The target was an ankyrin repeat domain-containing protein from Alphaproteobacteria.

Target sequence: MVKINVHTDKGDKIQPPDLFQAARNNDIKELAAAIQDGQSLNDIEDVKSGLTPMHIACIHRSDTFLKAAVQYEFDPWIRDCNLRLAIDHARAQGLRDIQKALFEKMYPPSWDSDPVVRIDR

Starting minibinder sequence: QETREKRRRKRRKYRRLLRRYRRRRGARRRELEALAAASGDPAAAARIPAILEEMDRHFEEEMRLILEED

In silico complex, binder last:
Amino acid sequence: MVKINVHTDKGDKIQPPDLFQAARNNDIKELAAAIQDGQSLNDIEDVKSGLTPMHIACIHRSDTFLKAAVQYEFDPWIRDCNLRLAIDHARAQGLRDIQKALFEKMYPPSWDSDPVVRIDR
Amino acid sequence: QETREKRRRKRRKYRRLLRRYRRRRGARRRELEALAAASGDPAAAARIPAILEEMDRHFEEEMRLILEED
Repeated sequence: MVKINVHTDKGDKIQPPDLFQAARNNDIKELAAAIQDGQSLNDIEDVKSGLTPMHIACIHRSDTFLKAAVQYEFDPWIRDCNLRLAIDHARAQGLRDIQKALFEKMYPPSWDSDPVVRIDR
Repeated sequence: QETREKRRRKRRKYRRLLRRYRRRRGARRRELEALAAASGDPAAAARIPAILEEMDRHFEEEMRLILEED
């Protein structure tokens, strides 16, 4: 069995922020550092899984990460390779508050009170 | 009287959620139509109804859960 070795020996051994690890480890300091580094909550960790940091955080029940991450811009409509949205993972994991926050990203409450903008004519 | 007020509050919430959804659905439909036109692939336009039906089913499940919360 041959596996790709993820040993981090490129460059100076400095460990740059990793948004996917921040999502796994519920680490909001690493989240902020990764965003400042230019990483995106819309990035996919692995094309085989199709998982974004939001998907990973839901799967790992990273509540603190998720509460912070929903304050940033991201696309709540990205599907992983099993066609699951982040909200689907939040629902499966019983993360009720996160499920509600993700729903509001998908269907913004601001749309209730904007009388100038009409629903699709 | 309390039961009647609870039912009215639930109906108002339902209508608000439907309004949000119709806006998202309309925007998504227009986006899909634009992508189909730009692609030049006639099969792309034919897939739009099925895509919207799945979106309808997904929204209905999430809305049901939200309304059950109260």

All structures and binding effects described here were predicted from computer-built interfaces, and none was measured.

## Candidate 1: E69D

Glu69, on the binder's second helix, lay against the target's Arg96 and formed a salt bridge with it. The predicted outcome of E69D for engagement of the target was an improvement. Asp69 paired with the target's Lys100 instead. Aspartate keeps the negative charge on a side chain one carbon shorter, which may have suited this partner better. The candidate became the working design.

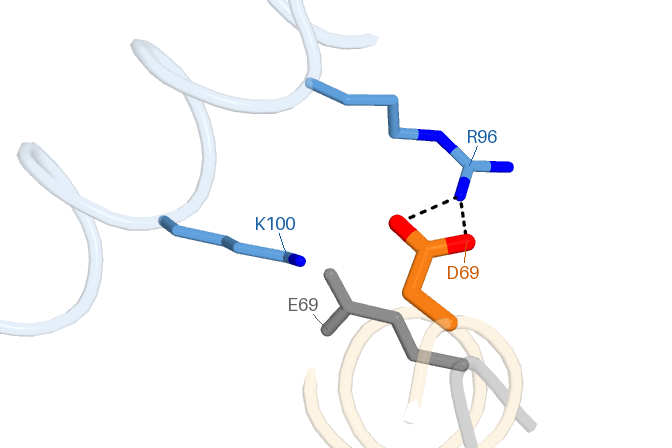
E69D beside target Arg96 and Lys100, with the old side chain gray, the new one orange and target residues blue. These views use one predicted model apiece and draw its polar contacts as dashes; only those that persist from model to model count as bonds in the text.

## Candidate 2: R24M

Arg24, on the binder's first helix, rested on the target's Trp77, Tyr107 and Trp111 and hydrogen-bonded to the backbone of Met106. The predicted call on R24M was sharply reduced binding. No reliable arrangement of the complex emerged, so there were no new contacts to interpret. Methionine lacks arginine's flat, hydrogen-bonding tip, which may have mattered among these aromatic rings.

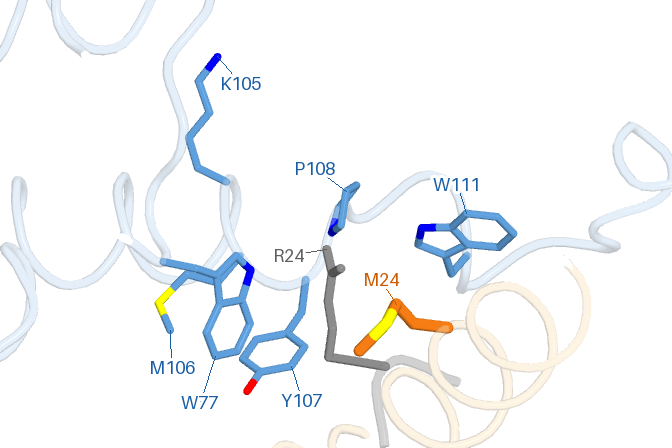
R24M near target Trp77, Met106, Tyr107 and Trp111.

## Candidate 3: E62D

The binder's Glu62, in the second helix, touched the target's Ile87 and Phe103, formed a salt bridge with Arg91 and hydrogen-bonded to Gln99, but also sat near the like-charged Asp88. Versus the working design, E62D was predicted to bind better. Asp62 kept the Arg91, Gln99 and Phe103 contacts while withdrawing from Ile87 and Asp88, probably easing repulsion. The binder also shifted, bringing its Leu17 onto the target's Tyr107 and its Arg28 near the target's Arg79, so the benefit may not have been purely local. E62D was carried forward.

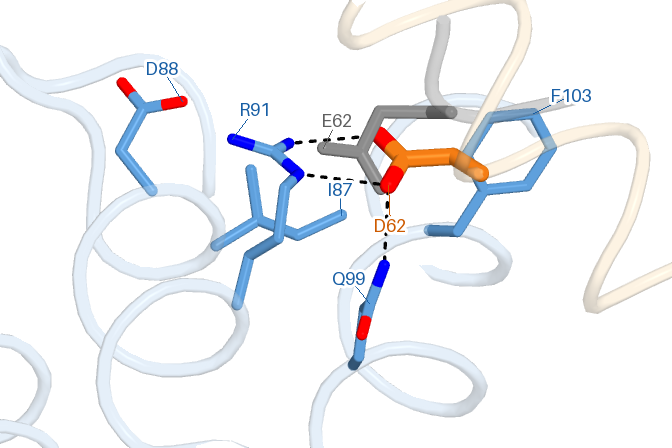
E62D among target Ile87, Asp88, Arg91, Gln99 and Phe103.

## Candidate 4: L17M

Leu17, in the binder's first helix, nestled against the target's Phe103 and Tyr107. Introduced into the working design, L17M produced essentially no net change in predicted binding. Met17 covered the same rings, although the binder's Phe59 lost touch with Tyr107. Either nonpolar side chain seemed adequate, and leucine stayed.

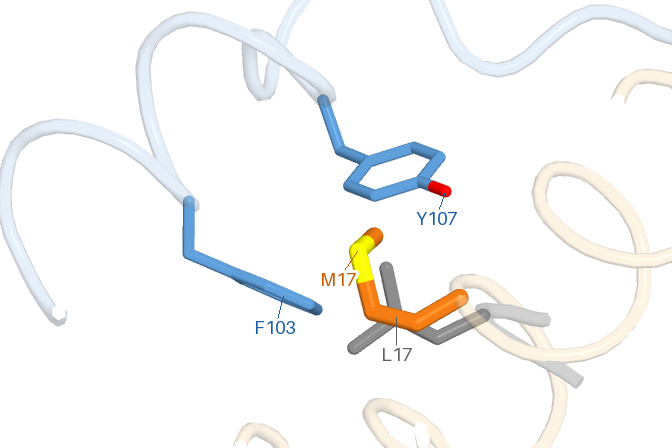
L17M against target Phe103 and Tyr107.

## Candidate 5: L65D

In the working design, Leu65 of the binder's second helix lay against the target's Arg96, Gln99 and Lys100. The predicted outcome of L65D was a large loss. Asp65 made a salt bridge with the target's Arg91 and a hydrogen bond to Gln99, but the binder moved and its Leu17 left the target's Tyr107. Long polar side chains have greasy stems, and the new polar bonds apparently could not make up for leucine's packing against them.

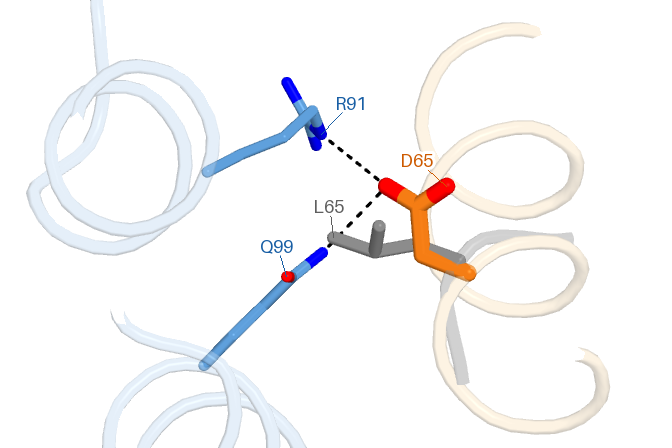
L65D with target Arg91 and Gln99, the old binder overlaid on the new pose.

## Candidate 6: L32K

Leu32, in the binder's first helix, had no consistent contact with the target. The predicted call on L32K was much weaker binding. Lys32 only grazed the target's Leu83, and elsewhere the binder's Met63 lost the target's Phe103. These contacts hardly explained so large a drop, though leucine may have been supporting the binder's own fold.

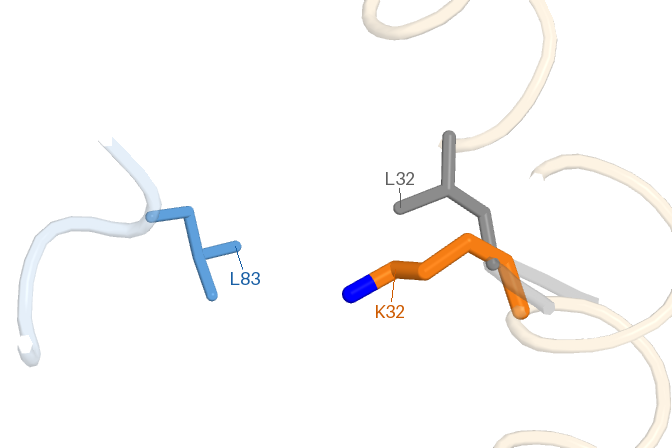
L32K near target Leu83.

## Candidate 7: L65F

This replacement put an aromatic ring where the binder's Leu65 met the target's Arg96, Gln99 and Lys100. Versus the working design, L65F was predicted to bind far worse. Phe65 retained Arg96 and Gln99 but not Lys100, and contacts along the binder's first helix were rearranged. Being nonpolar was evidently not enough, and the broad ring probably fitted less well than a branched chain.

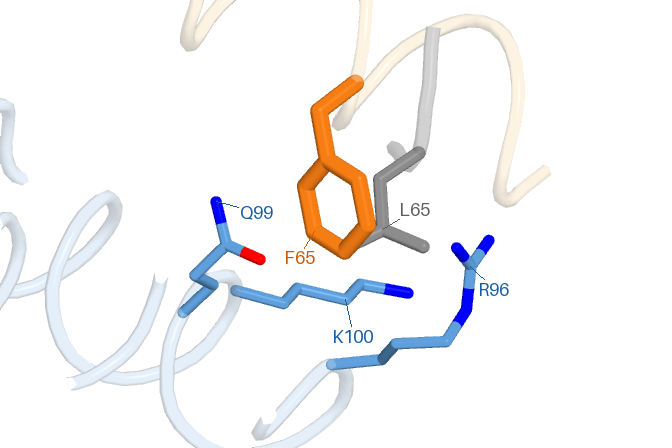
L65F beside target Arg96, Gln99 and Lys100.

## Candidate 8: L65N

Asparagine, neutral and polar, next took the place of the binder's Leu65 against the target's Arg96, Gln99 and Lys100. Introduced into the working design, L65N produced a large loss in predicted binding. Asn65 merely brushed those residues, and the binder's Asp62 lost its hydrogen bond to Gln99. Taken together, the replacements here suggested a need for both leucine's shape and its nonpolar surface.

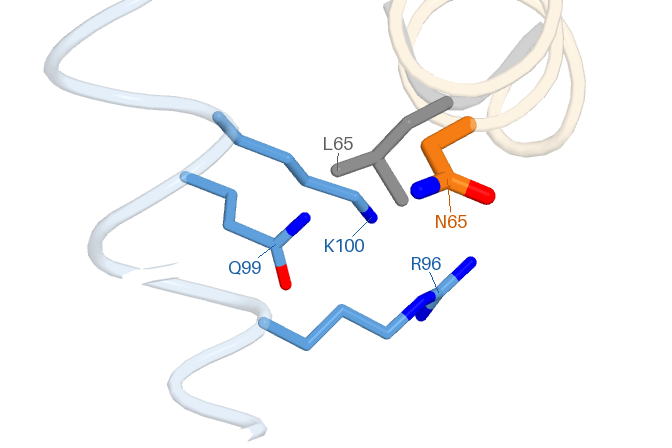
L65N beside target Arg96, Gln99 and Lys100.

## Candidate 9: R28Q

Arg28, in the binder's first helix, leaned on the target's Arg79 despite their shared positive charge. The predicted outcome of R28Q was a loss. Gln28 hydrogen-bonded to Arg79 and touched the target's Trp77, but the binder's Leu17 and Glu61 lost their packing on the target's Tyr107 and Arg91, respectively. Any relief from repulsion seemed to be outweighed, perhaps because the smaller side chain supported the interface less well.

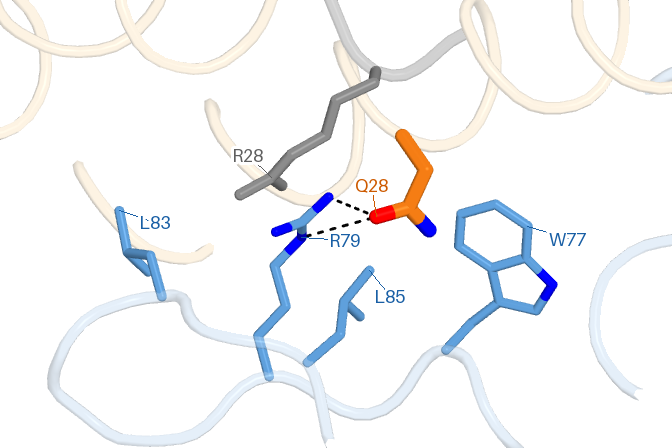
R28Q near target Trp77, Arg79, Leu83 and Leu85.

## Candidate 10: R28A

Here the binder's Arg28, which lay on the target's Arg79, was trimmed to a methyl group. The predicted call on R28A was greatly reduced binding. Ala28 made no lasting contact with the target. The drop exceeded that with glutamine, suggesting that reaching Arg79 mattered more than avoiding its charge.

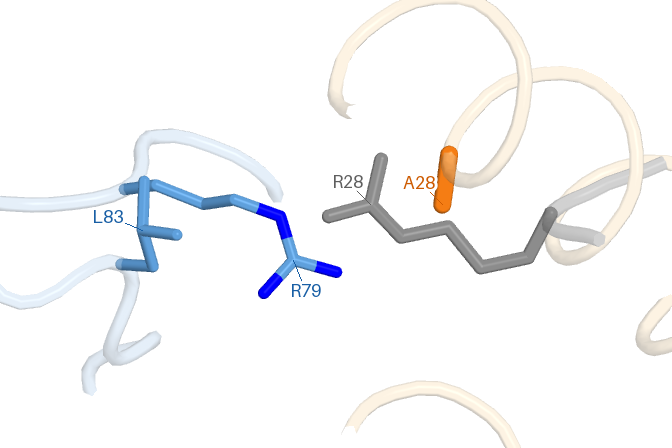
R28A near target Arg79 and Leu83.

## Candidate 11: R24Y

By this stage, the binder's Arg24 rested only on the target's Trp77. Versus the working design, R24Y was predicted to bind worse. Tyr24 still touched Trp77 and added a hydrogen bond to the target's Arg79, while the binder's Met63 lost the target's Phe103. Like methionine, tyrosine lacks a positive charge, so an attraction between arginine and the tryptophan ring may have been what both were missing.

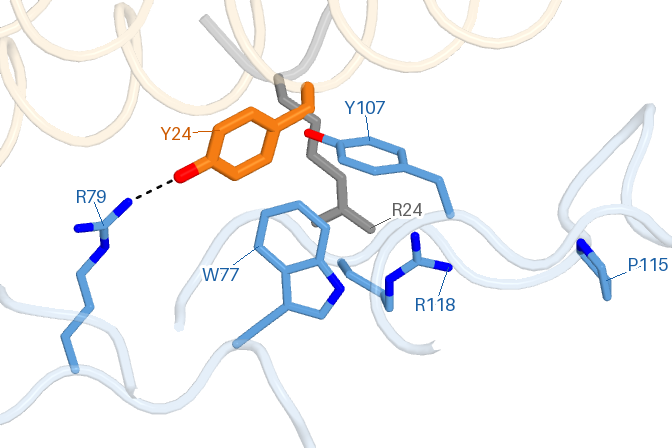
R24Y near target Trp77, Arg79 and Tyr107.

## Candidate 12: R20Q

Arg20, in the binder's first helix, lay on the target's Tyr107 and hydrogen-bonded to the backbone of Pro108. Introduced into the working design, R20Q produced a gain in predicted binding. Gln20 preserved both interactions. One turn away, the binder's Arg16 now hydrogen-bonded to the backbone of Tyr107 and Pro108 and touched Pro109. A shorter, neutral neighbor plausibly gave Arg16 room to approach this target loop. R20Q joined the working design.

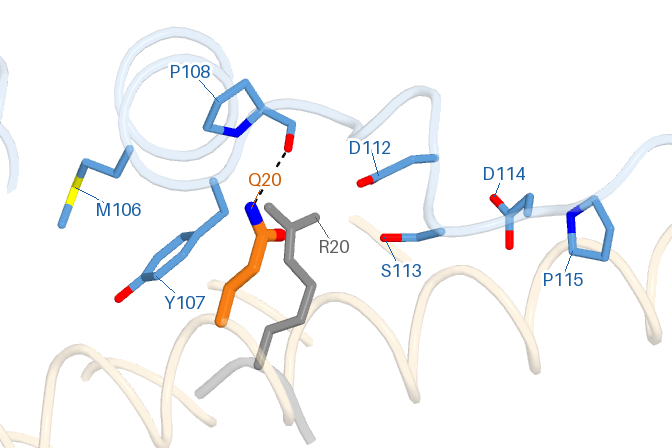
R20Q beside the target loop containing Tyr107 and Pro108.

## Candidate 13: M55N

Met55, in the binder's second helix, had initially touched the target's Trp77 but no longer made a stable contact. The predicted outcome of M55N was a large loss. Asn55 scarcely reached the target's Arg79, and the binder shifted, its Leu32 and Leu35 meeting the target's Leu83 while its Arg28 stopped packing on Arg79. Asparagine is polar and poorly suited to helices, so it may have disturbed the binder's own structure.

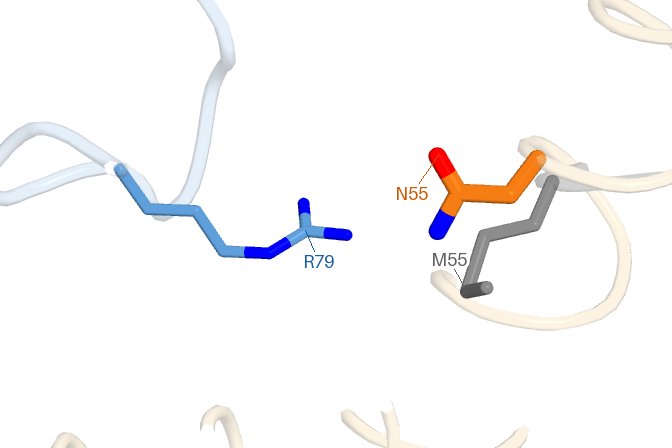
M55N near target Arg79.

## Candidate 14: Q20Y

The binder's Gln20 touched the target's Tyr107 and donated a hydrogen bond to the Pro108 backbone. The predicted call on Q20Y was reduced binding. Tyr20 lay against the target's Tyr107 and Trp111, but the backbone bond disappeared, the binder moved, and its Arg16 lost hold of the loop. Extra aromatic contact seemed a poor trade for those hydrogen bonds.

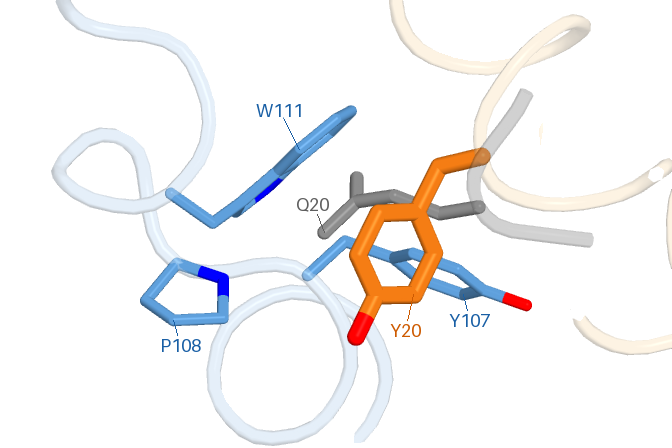
Q20Y with target Tyr107, Pro108 and Trp111.

## Candidate 15: R28F

The binder's Arg28 still lay against the like-charged Arg79 of the target. Versus the working design, R28F was predicted to bind about equally well. Phe28 kept that packing without the charge. Set beside glutamine and alanine, this suggested that a large, flat group mattered more here than charge did. Arginine was retained.

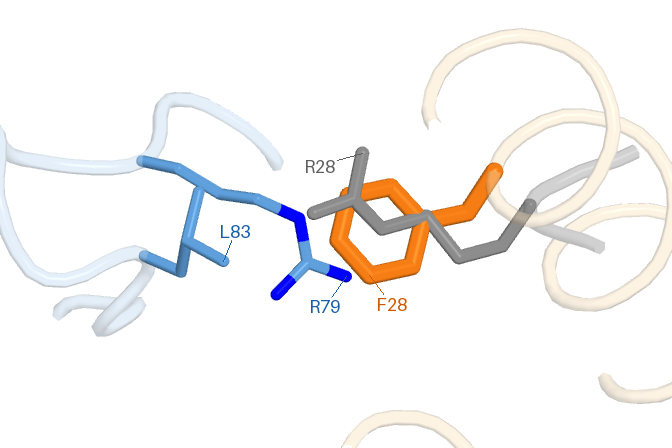
R28F near target Arg79 and Leu83.

## Candidate 16: R12E

Arg12, in the binder's first helix, only skimmed the target's Asp114. Introduced into the working design, R12E produced no appreciable change in predicted binding. Glu12 had no regular partner on the target. Since even reversing the charge mattered little, the original contact was probably marginal, and the replacement was not kept.

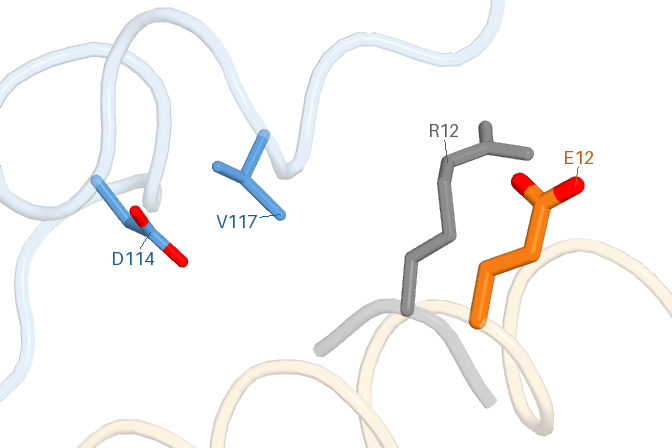
R12E near target Asp114 and Val117.

## Candidate 17: R12I

A branched, nonpolar side chain replaced the binder's Arg12 and its glancing contact with the target's Asp114. The predicted outcome of R12I was essentially no change. Ile12 did not settle against the target either, consistent with a tolerant position at the edge of the interface. The working design kept arginine.

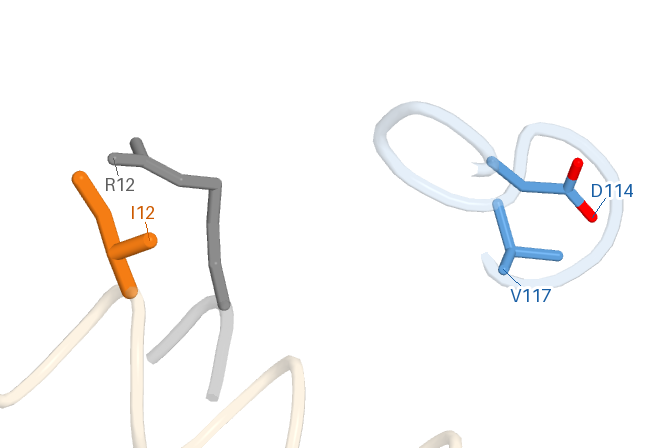
R12I near target Asp114 and Val117.

## The final design

The best design was candidate 12, carrying E69D+E62D+R20Q. It had a confidently modelled interface and was predicted to bind far better than the starting minibinder.

Final sequence: QETREKRRRKRRKYRRLLRQYRRRRGARRRELEALAAASGDPAAAARIPAILEEMDRHFEEDMRLILEDD

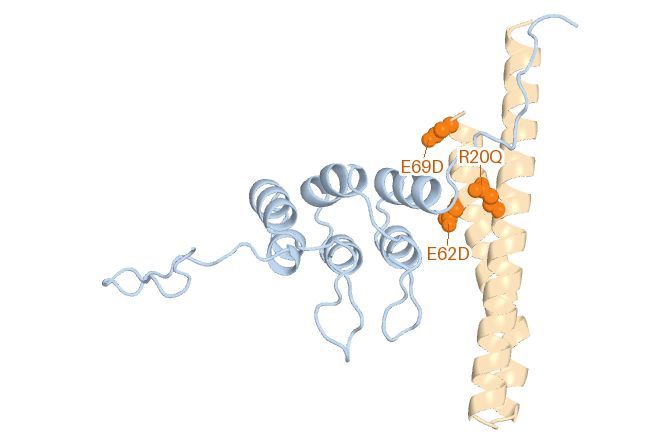
The final complex, with the target pale blue, the binder pale orange and the side chains that differ from the start as orange spheres.

## What this target wants from a binder

Along the binder's second helix, the predictions favored short acidic side chains: Asp62 for the target's Arg91 and Gln99, and Asp69 for its Lys100. Between them, binder position 65 was best as leucine, with polar and aromatic alternatives faring far worse. The target's Phe103 and Tyr107 offered a nonpolar patch, covered by leucine or methionine at binder position 17 and by the binder's Tyr21, Phe59 and Ile66, which were never varied.

Along the first helix, the predictions favored glutamine at position 20, which together with the binder's Arg16 bonded to the target's loop backbone at Tyr107 and Pro108. They also favored arginine at position 24 against the target's Trp77, and a large side chain, arginine or phenylalanine, at position 28 against its Arg79. Binder position 12 tolerated both replacements tried.

The predictions argued against tyrosine at binder position 20, shrinking position 28, and placing lysine at 32 or asparagine at 55, even though the binder's Leu32 and Met55 made no consistent target contact. A new hydrogen bond or salt bridge did not ensure better predicted binding when existing packing was lost along the way.